# Nanobody designs against an Actinomyces ImmA/IrrE family metallo-endopeptidase

Target sequence: MRPTMDALLDNAAEQGILVHWVTRMPAGLRGAYHLATRMILLREGMPDRLAVPTLMHELEHARRGDDGHQGGAVEAHINRAVACRLVTPESYRRAEVAVGPHPGALAVELDVARWVVAAYQDMLRVR

Starting nanobody, numbered sequentially along the chain: EVQLVESGGGLVQPGGSLRLSCAASGRTSSIHPMGWFRQAPGQEREFVALIDWDSGRTDYSDSAKGRFTISRDNAKNTVYLQMNSLKPEDTGVYFCAAITIDWRIHFYWGQGTQVTVSS

Folding the sequences together gives this model.
């Protein structure tokens, strides 16, 4: 079962991680984690479809002990891990049969952010 | 670079009040939220309150809720912490924090101002 925003926020609180929303972030940045203060900042105004995977991504930085954004390979690895928690092989297969392989159509069918589908497909290319 | 100057600390009796101020200077246009952290001897620095610079949205630690109020004056690049109903447990050095965000979160800290709550 997919985590809700409330469940993720409860999980953060249990770990002593503060989540604070900010009105401005650099273009393309939706969230960030600061190791020394154990604080996650999230961009305000995201729907849960986008906020949930964003918070999952930052919580993975916290689990790993990262100090914020890492290099491209690490970021991609985290994105694939988030995607695998939100999309199962069975749900993906069923969605692909129903609407085809285009990420936009799949995102709607699976009810996830487009980048989550892209990350899942990126993982599948290793066959 | 951002410089922060705190003021308003001091010695106060339990139940008393203090008002802390923090004036920011330098590259202040890049500041997003500002706030307050505190540190008692032998403890790690802990979150007290945070205010988003643009919206005025506030967050408080559990120990601060209902007793402390953070506010801002954007024209003066200044944040305030009104501390009421002070307890001995509130004793510590209070640090102003200004946060900038690029690819990483960057904290700028003041020198700190001592708050002592003692009878």
């Amino acid at each position: 079962m997919r985590p809700t925003m409330d469940a993720l926020l409860d999980n953060a609180a249990e770990q002593g991680i503060l989540v604070h929303w900010v009105t401005r972030m650099p273009a393309g940045l939706r969230g960030a984690y600061h190791l020394a203060t154990r604080m996650i900042l999230l961009r305000e105004g995201m729907p849960d479809r986008l906020a949930v995977p964003t918070l999952m991504h930052e919580l993975e930085h916290a689990r790993r002990g990262d100090d914020g954004h890492q290099g491209g390979a690490v970021e991609a690895h985290i994105n694939r891990a988030v995607a695998c928690r939100l999309v199962t092989p069975e749900s993906y297969r069923r969605a692909e049969v129903a609407v085809g392989p285009h990420p936009g159509a799949l995102a709607v069918e699976l009810d996830v952010a487009r980048w989550v589908v892209a990350a899942y497909q990126d993982m599948l290319r290793v066959r | 670079e951002v410089q922060l100057v705190e003021s308003g600390g001091g010695l106060v009796q339990p139940g008393g009040s203090l008002r802390l101020s923090c004036a920011a200077s330098g590259r202040t246009s890049s500041i997003h939220p500002m706030g307050w952290f505190r540190q008692a001897p032998g403890q790690e620095r802990e979150f007290v309150a945070l205010i988003d610079w643009d919206s005025g949205r506030t967050d408080y630690s559990d120990s601060a809720k209902g007793r402390f109020t953070i506010s801002r004056d954007n024209a003066k690049n200044t944040v305030y912490l009104q501390m009421n109903s002070l307890k001995p447990e509130d004793t510590g050095v209070y640090f102003c924090a200004a946060i900038t965000i690029d690819w990483r979160i960057h904290f700028y800290w003041g020198q700190g101002t001592q708050v002592t709550v003692s009878s």

All structures and changes in binding described here are computed predictions, not measurements.

## Design 1: H to D at position 32, P to Q at position 33, I to T at position 105

These mutations are predicted to be very harmful relative to the starting nanobody, which remains the template, the best design so far. In the template, H32 hydrogen-bonds to the backbone of target R24, P33 rests on target V22, and I105 lies against target A32, Y33, H34 and L41. The mutant has no reliable pose, possibly because two nonpolar contact residues turn polar.

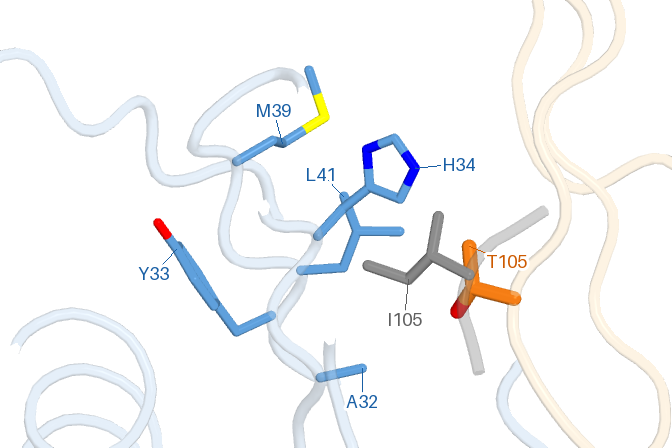
I to T at position 105 on the template's pose, with the old side chain gray, the new one orange, and target A32, Y33, H34, M39 and L41 blue. These views use one predicted model apiece and draw its polar contacts as dashes; some don't hold up in repeat predictions, and the text doesn't count them.

## Design 2: I to T at position 31, D to N at position 59, D to I at position 102

The predicted effect is harmful. N59 keeps the hydrogen bond to target H20 and adds one to the backbone of target V19, but stops packing against the histidine. Positions 31 and 102 lose faint contacts with target R24 and L29, respectively. These small losses may outweigh the extra bond.

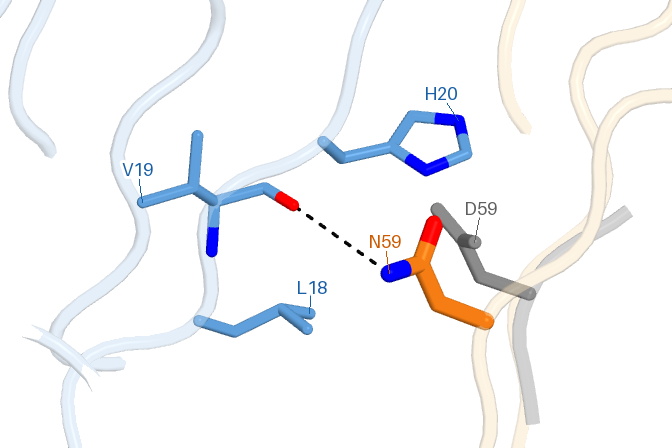
D to N at position 59, beside target L18, V19 and H20.

## Design 3: D to Y at position 52, D to G at position 54, F to Y at position 107

This combination is predicted to be very harmful. The template's D52 and D54 both hydrogen-bond to target T23, and D54 forms a salt bridge with target R24. No dependable complex emerges. Removing both carboxylates could be responsible, as could adding a hydroxyl where F107 meets target H34, T37 and M39.

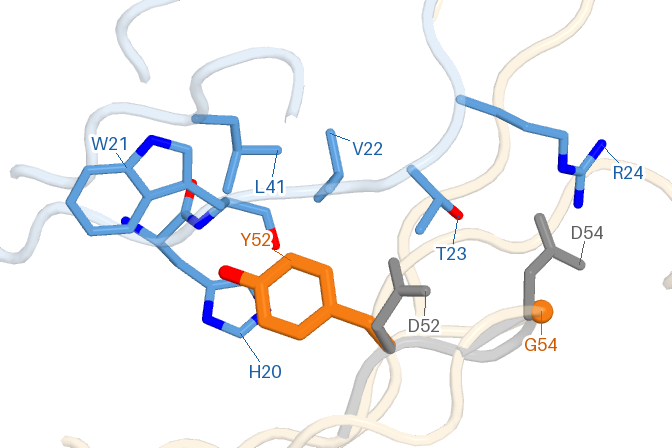
D to Y at position 52 and D to G at position 54 on the template's pose, near target T23 and R24.

## Design 4: S to F at position 29, W to R at position 103, R to G at position 104

Together these are predicted to be harmful. G104 gives up the arginine's hydrogen bond to the backbone of target D67, R103 makes no lasting contact, and position 29 still only grazes target R24. Elsewhere, the binder's D52 loses its bonds to target T23, and gains around target R24 and H20 apparently fail to compensate.

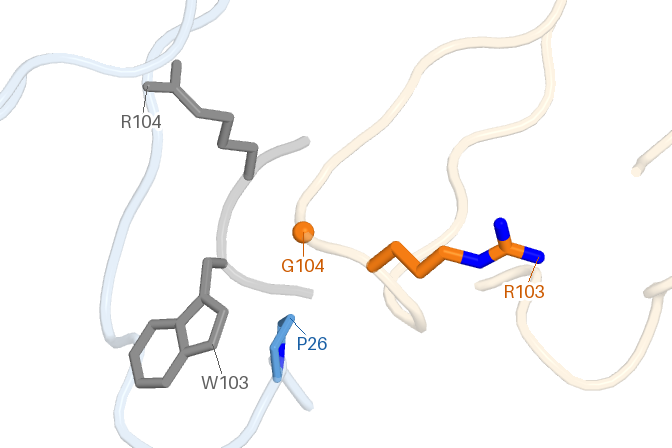
R to G at position 104 and W to R at position 103 near target P26, with the template laid onto the new pose.

## Design 5: T to I at position 28, P to D at position 33, R to G at position 104

This design is predicted to be very helpful and becomes the template, carrying all three mutations forward. Where P33 rests on target V22, D33 packs against target H20 and hydrogen-bonds to it, a natural pairing of carboxylate and imidazole. The binder's S30 and H32 gain hydrogen bonds to target R24 and T23, while D52 loses its bonds and D54 its salt bridge.

The grip on this target loop thus shifts from CDR2 to CDR1. D33 is a plausible cause, since I28 makes no stable contact and G104 also appears in design 4, but its effect is not isolated.

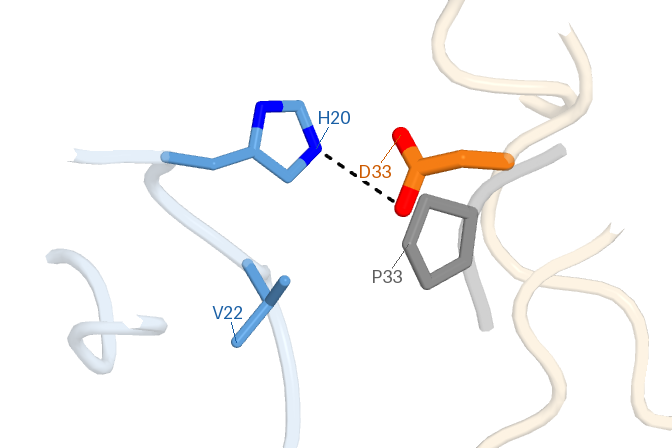
P to D at position 33, beside target H20 and V22.

## Design 6: L to E at position 50, R to G at position 57, I to V at position 101

Against the new template, the prediction is very harmful. The pose is uncertain, but each mutation disturbs an established contact. E50 puts charge where leucine covers target H20 and M39. G57 removes the side chain that bonds to target E44 and the W21 backbone, and V101 offers less surface to target V22, R24, M25 and P26.

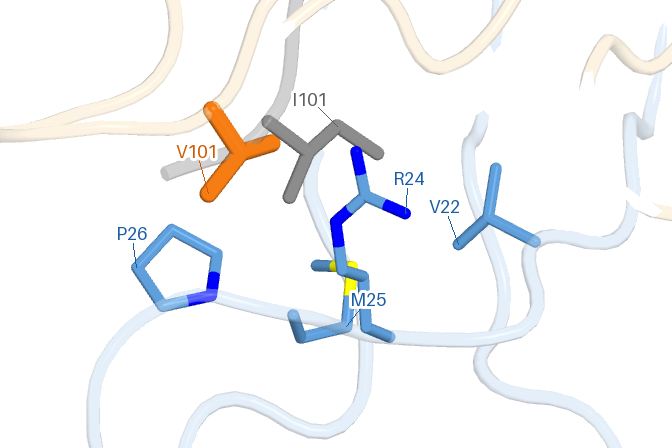
I to V at position 101 on the template's pose, with target V22, R24, M25 and P26.

## Design 7: I to T at position 28, D to P at position 33, W to E at position 103

These mutations are predicted to be very harmful. P33 touches target H20 but cannot replace the aspartate's hydrogen bond, and the backbones of S30 and I101 lose their bonds to target R24. Contacts at positions 28 and 103 are unchanged, which strengthens the case for D33, although the charge of E103 may contribute.

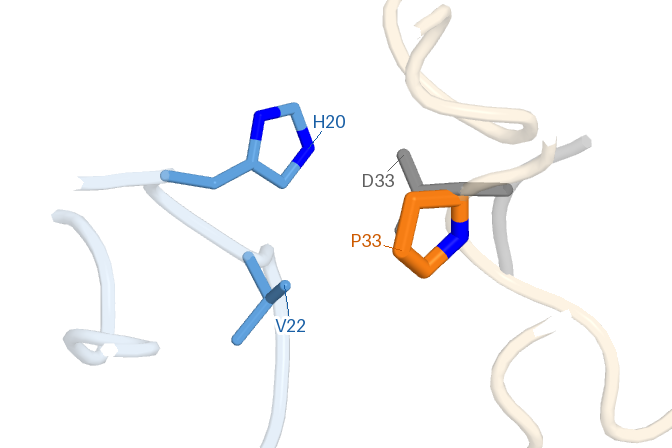
D to P at position 33, beside target H20 and V22.

## Design 8: S to D at position 30, G to S at position 104, I to T at position 105

A very harmful effect is predicted, with no trustworthy pose. The template's I105 now sits against target M25, P26 and L41, a nonpolar patch that probably suits threonine poorly. S104 may also restrict the loop's shape, and D30 may disturb that position's backbone bond to target R24.

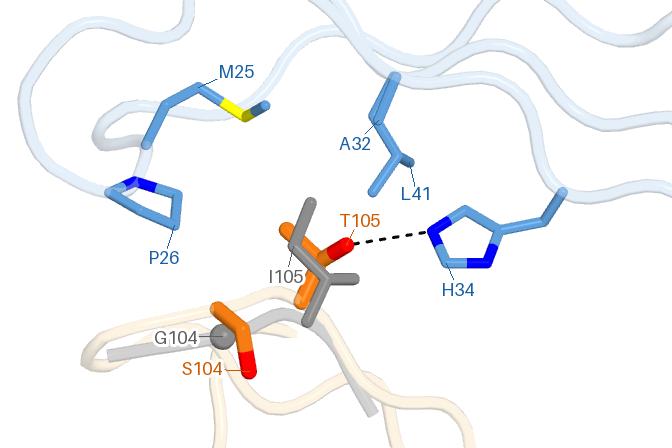
I to T at position 105 and G to S at position 104, near target M25, P26 and L41.

## Design 9: H to L at position 32, D to W at position 54, D to Y at position 59

This set is predicted to be very harmful. Leucine cannot make the side-chain hydrogen bonds that H32 offers target T23, and large rings replace two aspartates at the interface's edge. Lost bonding and crowding are both plausible, but the binder cannot be placed well enough to tell.

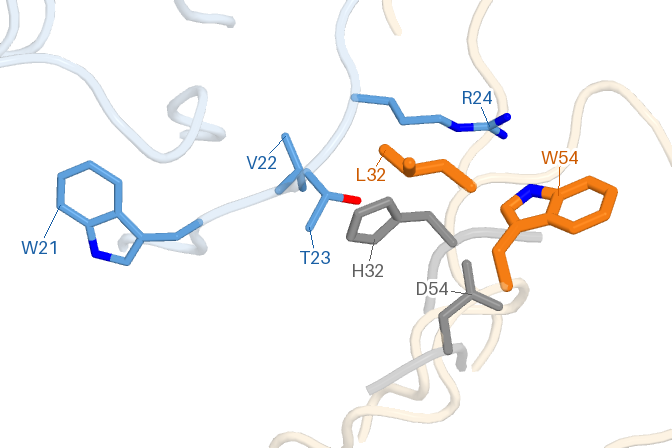
H to L at position 32 and D to W at position 54, with target W21 through R24.

## Design 10: D to F at position 33, W to E at position 103, H to R at position 106

The mutations are predicted to be very harmful and leave the pose unresolved. The template's W103 only brushes target P26, and its H106 has no persistent contact. Suspicion therefore falls on F33, a bulky ring unable to keep the hydrogen bond to target H20.

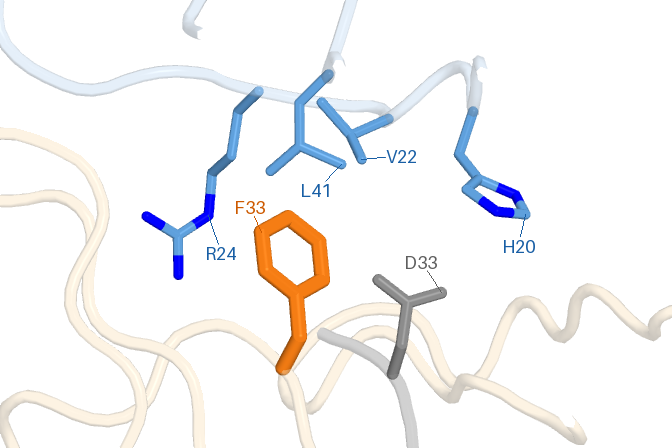
D to F at position 33, with target H20, V22, R24 and L41.

## Design 11: I to L at position 31, D to E at position 33, I to H at position 99

The outcome is predicted to be very harmful, with no credible complex. E33 keeps the charge, but its extra methylene may misalign the carboxylate with target H20. The isoleucines at 31 and 99 only skim target R24 and M39, though they could help shape the binder's loops.

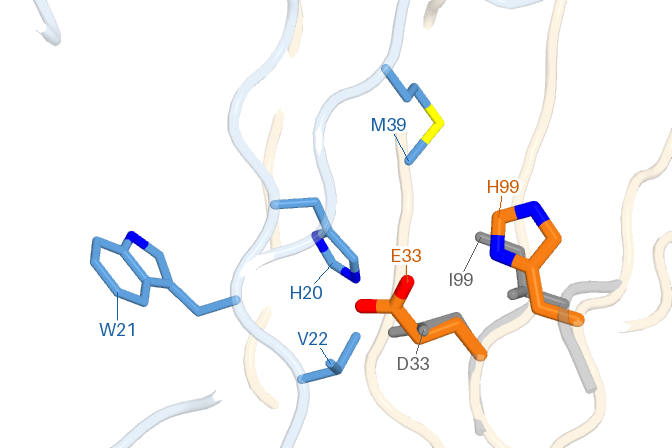
D to E at position 33 and I to H at position 99 on the template's pose, near target H20 and M39.

## Design 12: I to V at position 31, D to Y at position 59, F to L at position 107

These changes are predicted to be very harmful. The template's F107 spreads its ring over target H34, T37 and M39, a surface that leucine may not cover. Without a reliable pose, Y59, shared with design 9, is also a suspect.

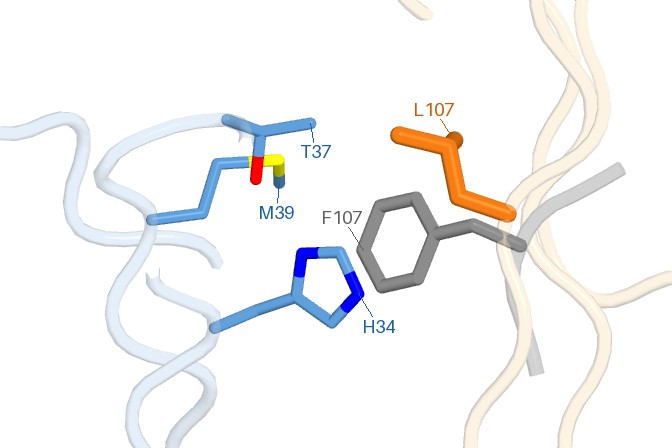
F to L at position 107, against target H34, T37 and M39.

## Design 13: L to Q at position 50, I to L at position 105, F to Y at position 107

The prediction is very harmful, and the binding mode is uncertain. Q50 and Y107 add polarity at two positions that pack against target M39, while L105 moves a branch point beside target M25, P26 and L41. This surface may be selective for shape as well as hydrophobicity.

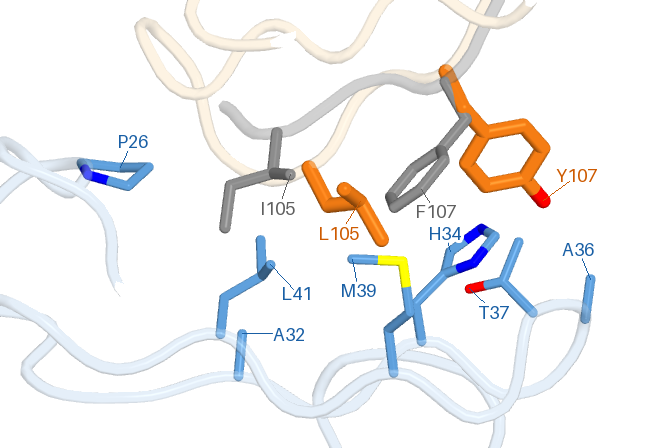
I to L at position 105 and F to Y at position 107 on the template's pose, near target H34, M39 and L41.

## Design 14: D to Q at position 54, T to S at position 100, W to S at position 103

These mutations are predicted to be helpful, and all three enter the template. Q54 drops a faint contact with target R24, position 100 still makes no consistent contact, and S103 brushes target P26 as tryptophan does. The contacts do not explain the gain.

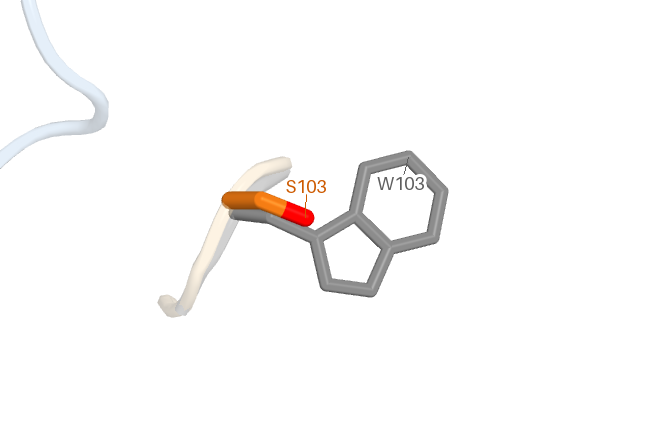
W to S at position 103, with no target residue close enough to draw.

## Design 15: D to R at position 33, D to S at position 102, S to A at position 103

Relative to the updated template, this is predicted to be very harmful. Positions 102 and 103 have only glancing contact with target P26. The likelier problem, with no firm pose to confirm it, is a long, positive arginine replacing the short acid bonded to target H20.

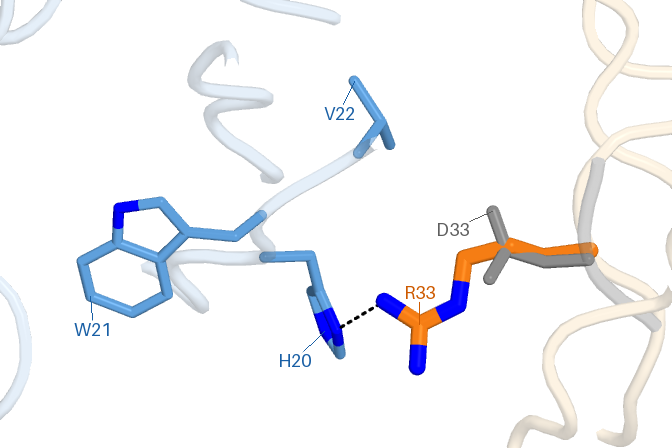
D to R at position 33, beside target H20, W21 and V22.

## Design 16: S to T at position 30, D to N at position 33, I to W at position 101

The combination is predicted to be very harmful and yields no convincing pose. Tryptophan may be too large for the place I101 occupies against target V22, R24, M25 and P26. N33 also removes the charge beside target H20, and T30 adds a branch where the backbone bonds to target R24.

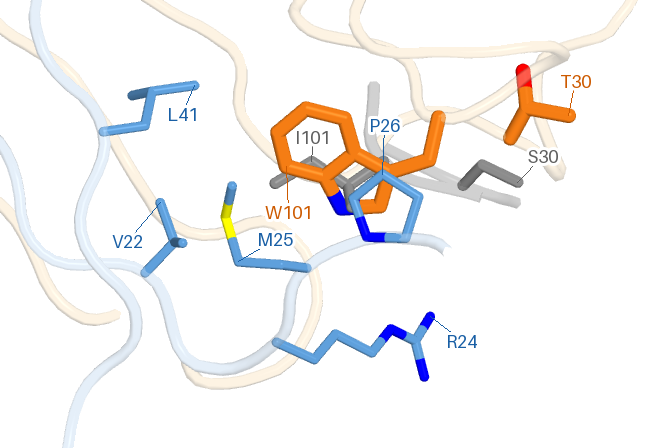
I to W at position 101 and S to T at position 30, near target V22, R24, M25 and P26.

## Design 17: I to W at position 31, H to F at position 32, I to E at position 99

A very harmful result is predicted, with the binder's placement in doubt. F32 keeps a ring but lacks the nitrogens for bonding to target T23. E99 brings charge to a nonpolar contact with target M39, and W31 adds bulk near target R24. Any of these could contribute.

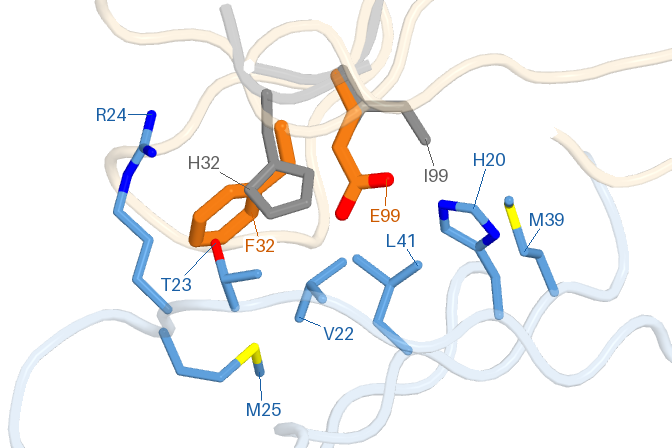
H to F at position 32 and I to E at position 99 on the template's pose, near target T23, R24 and M39.

## Design 18: I to Q at position 31, D to A at position 102, I to Y at position 105

These mutations are predicted to be very harmful. Of the residues replaced, only I105 is closely packed, against target M25, P26 and L41. Tyrosine may overfill that site, although no dependable structure shows it.

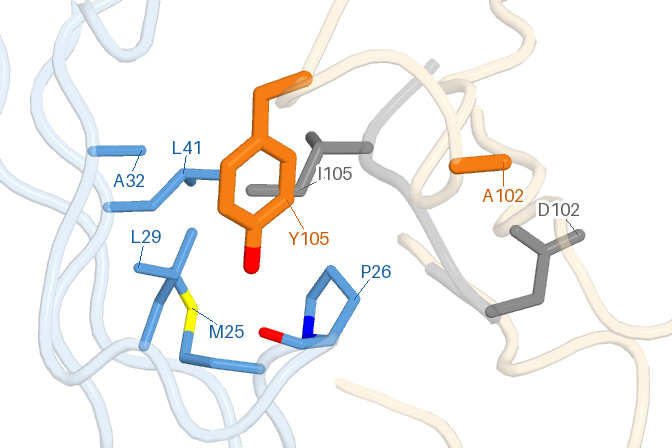
I to Y at position 105 and D to A at position 102, near target M25, P26 and L41.

## What the target wants from a binder

The best design overall is design 14, which includes the mutations of design 5 and is predicted to bind far better than the starting nanobody.

Final sequence: EVQLVESGGGLVQPGGSLRLSCAASGRISSIHDMGWFRQAPGQEREFVALIDWQSGRTDYSDSAKGRFTISRDNAKNTVYLQMNSLKPEDTGVYFCAAISIDSGIHFYWGQGTQVTVSS

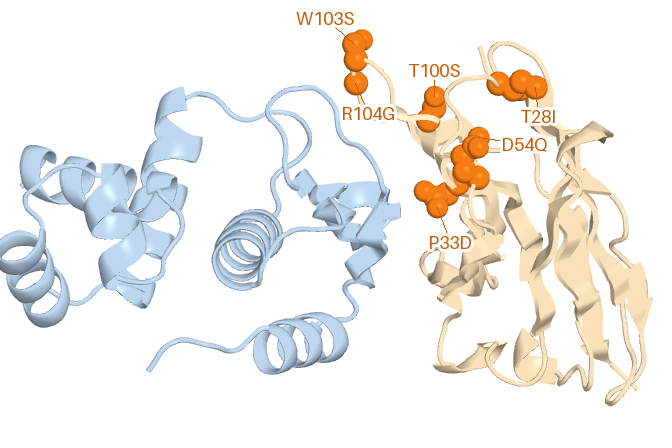
The final complex, with the target pale blue, the binder pale orange and side chains that differ from the start as orange spheres.

The predictions favor precise polar partners along target H20 through R24: a short acid at binder position 33 for H20, histidine at 32 for T23, and backbone bonds from 30 and 101 to R24. Arginine at 57 links target E44 and the W21 backbone.

Alongside these, they favor fitted hydrophobic side chains: I101 and I105 around target M25 and P26, I99 and F107 on target M39, and L50 on target H20. Framework aromatics F37, F47 and W109 cover target T37 and L18. Peripheral positions 54, 100 and 103 accept neutral polar residues, and 104 accepts glycine.

The predictions disfavor replacing the binder's D33 or H32, adding polarity to its hydrophobic contacts, or reshaping the side chains at 101, 105 and 107. Because every design changes several residues together, these individual preferences remain inferences.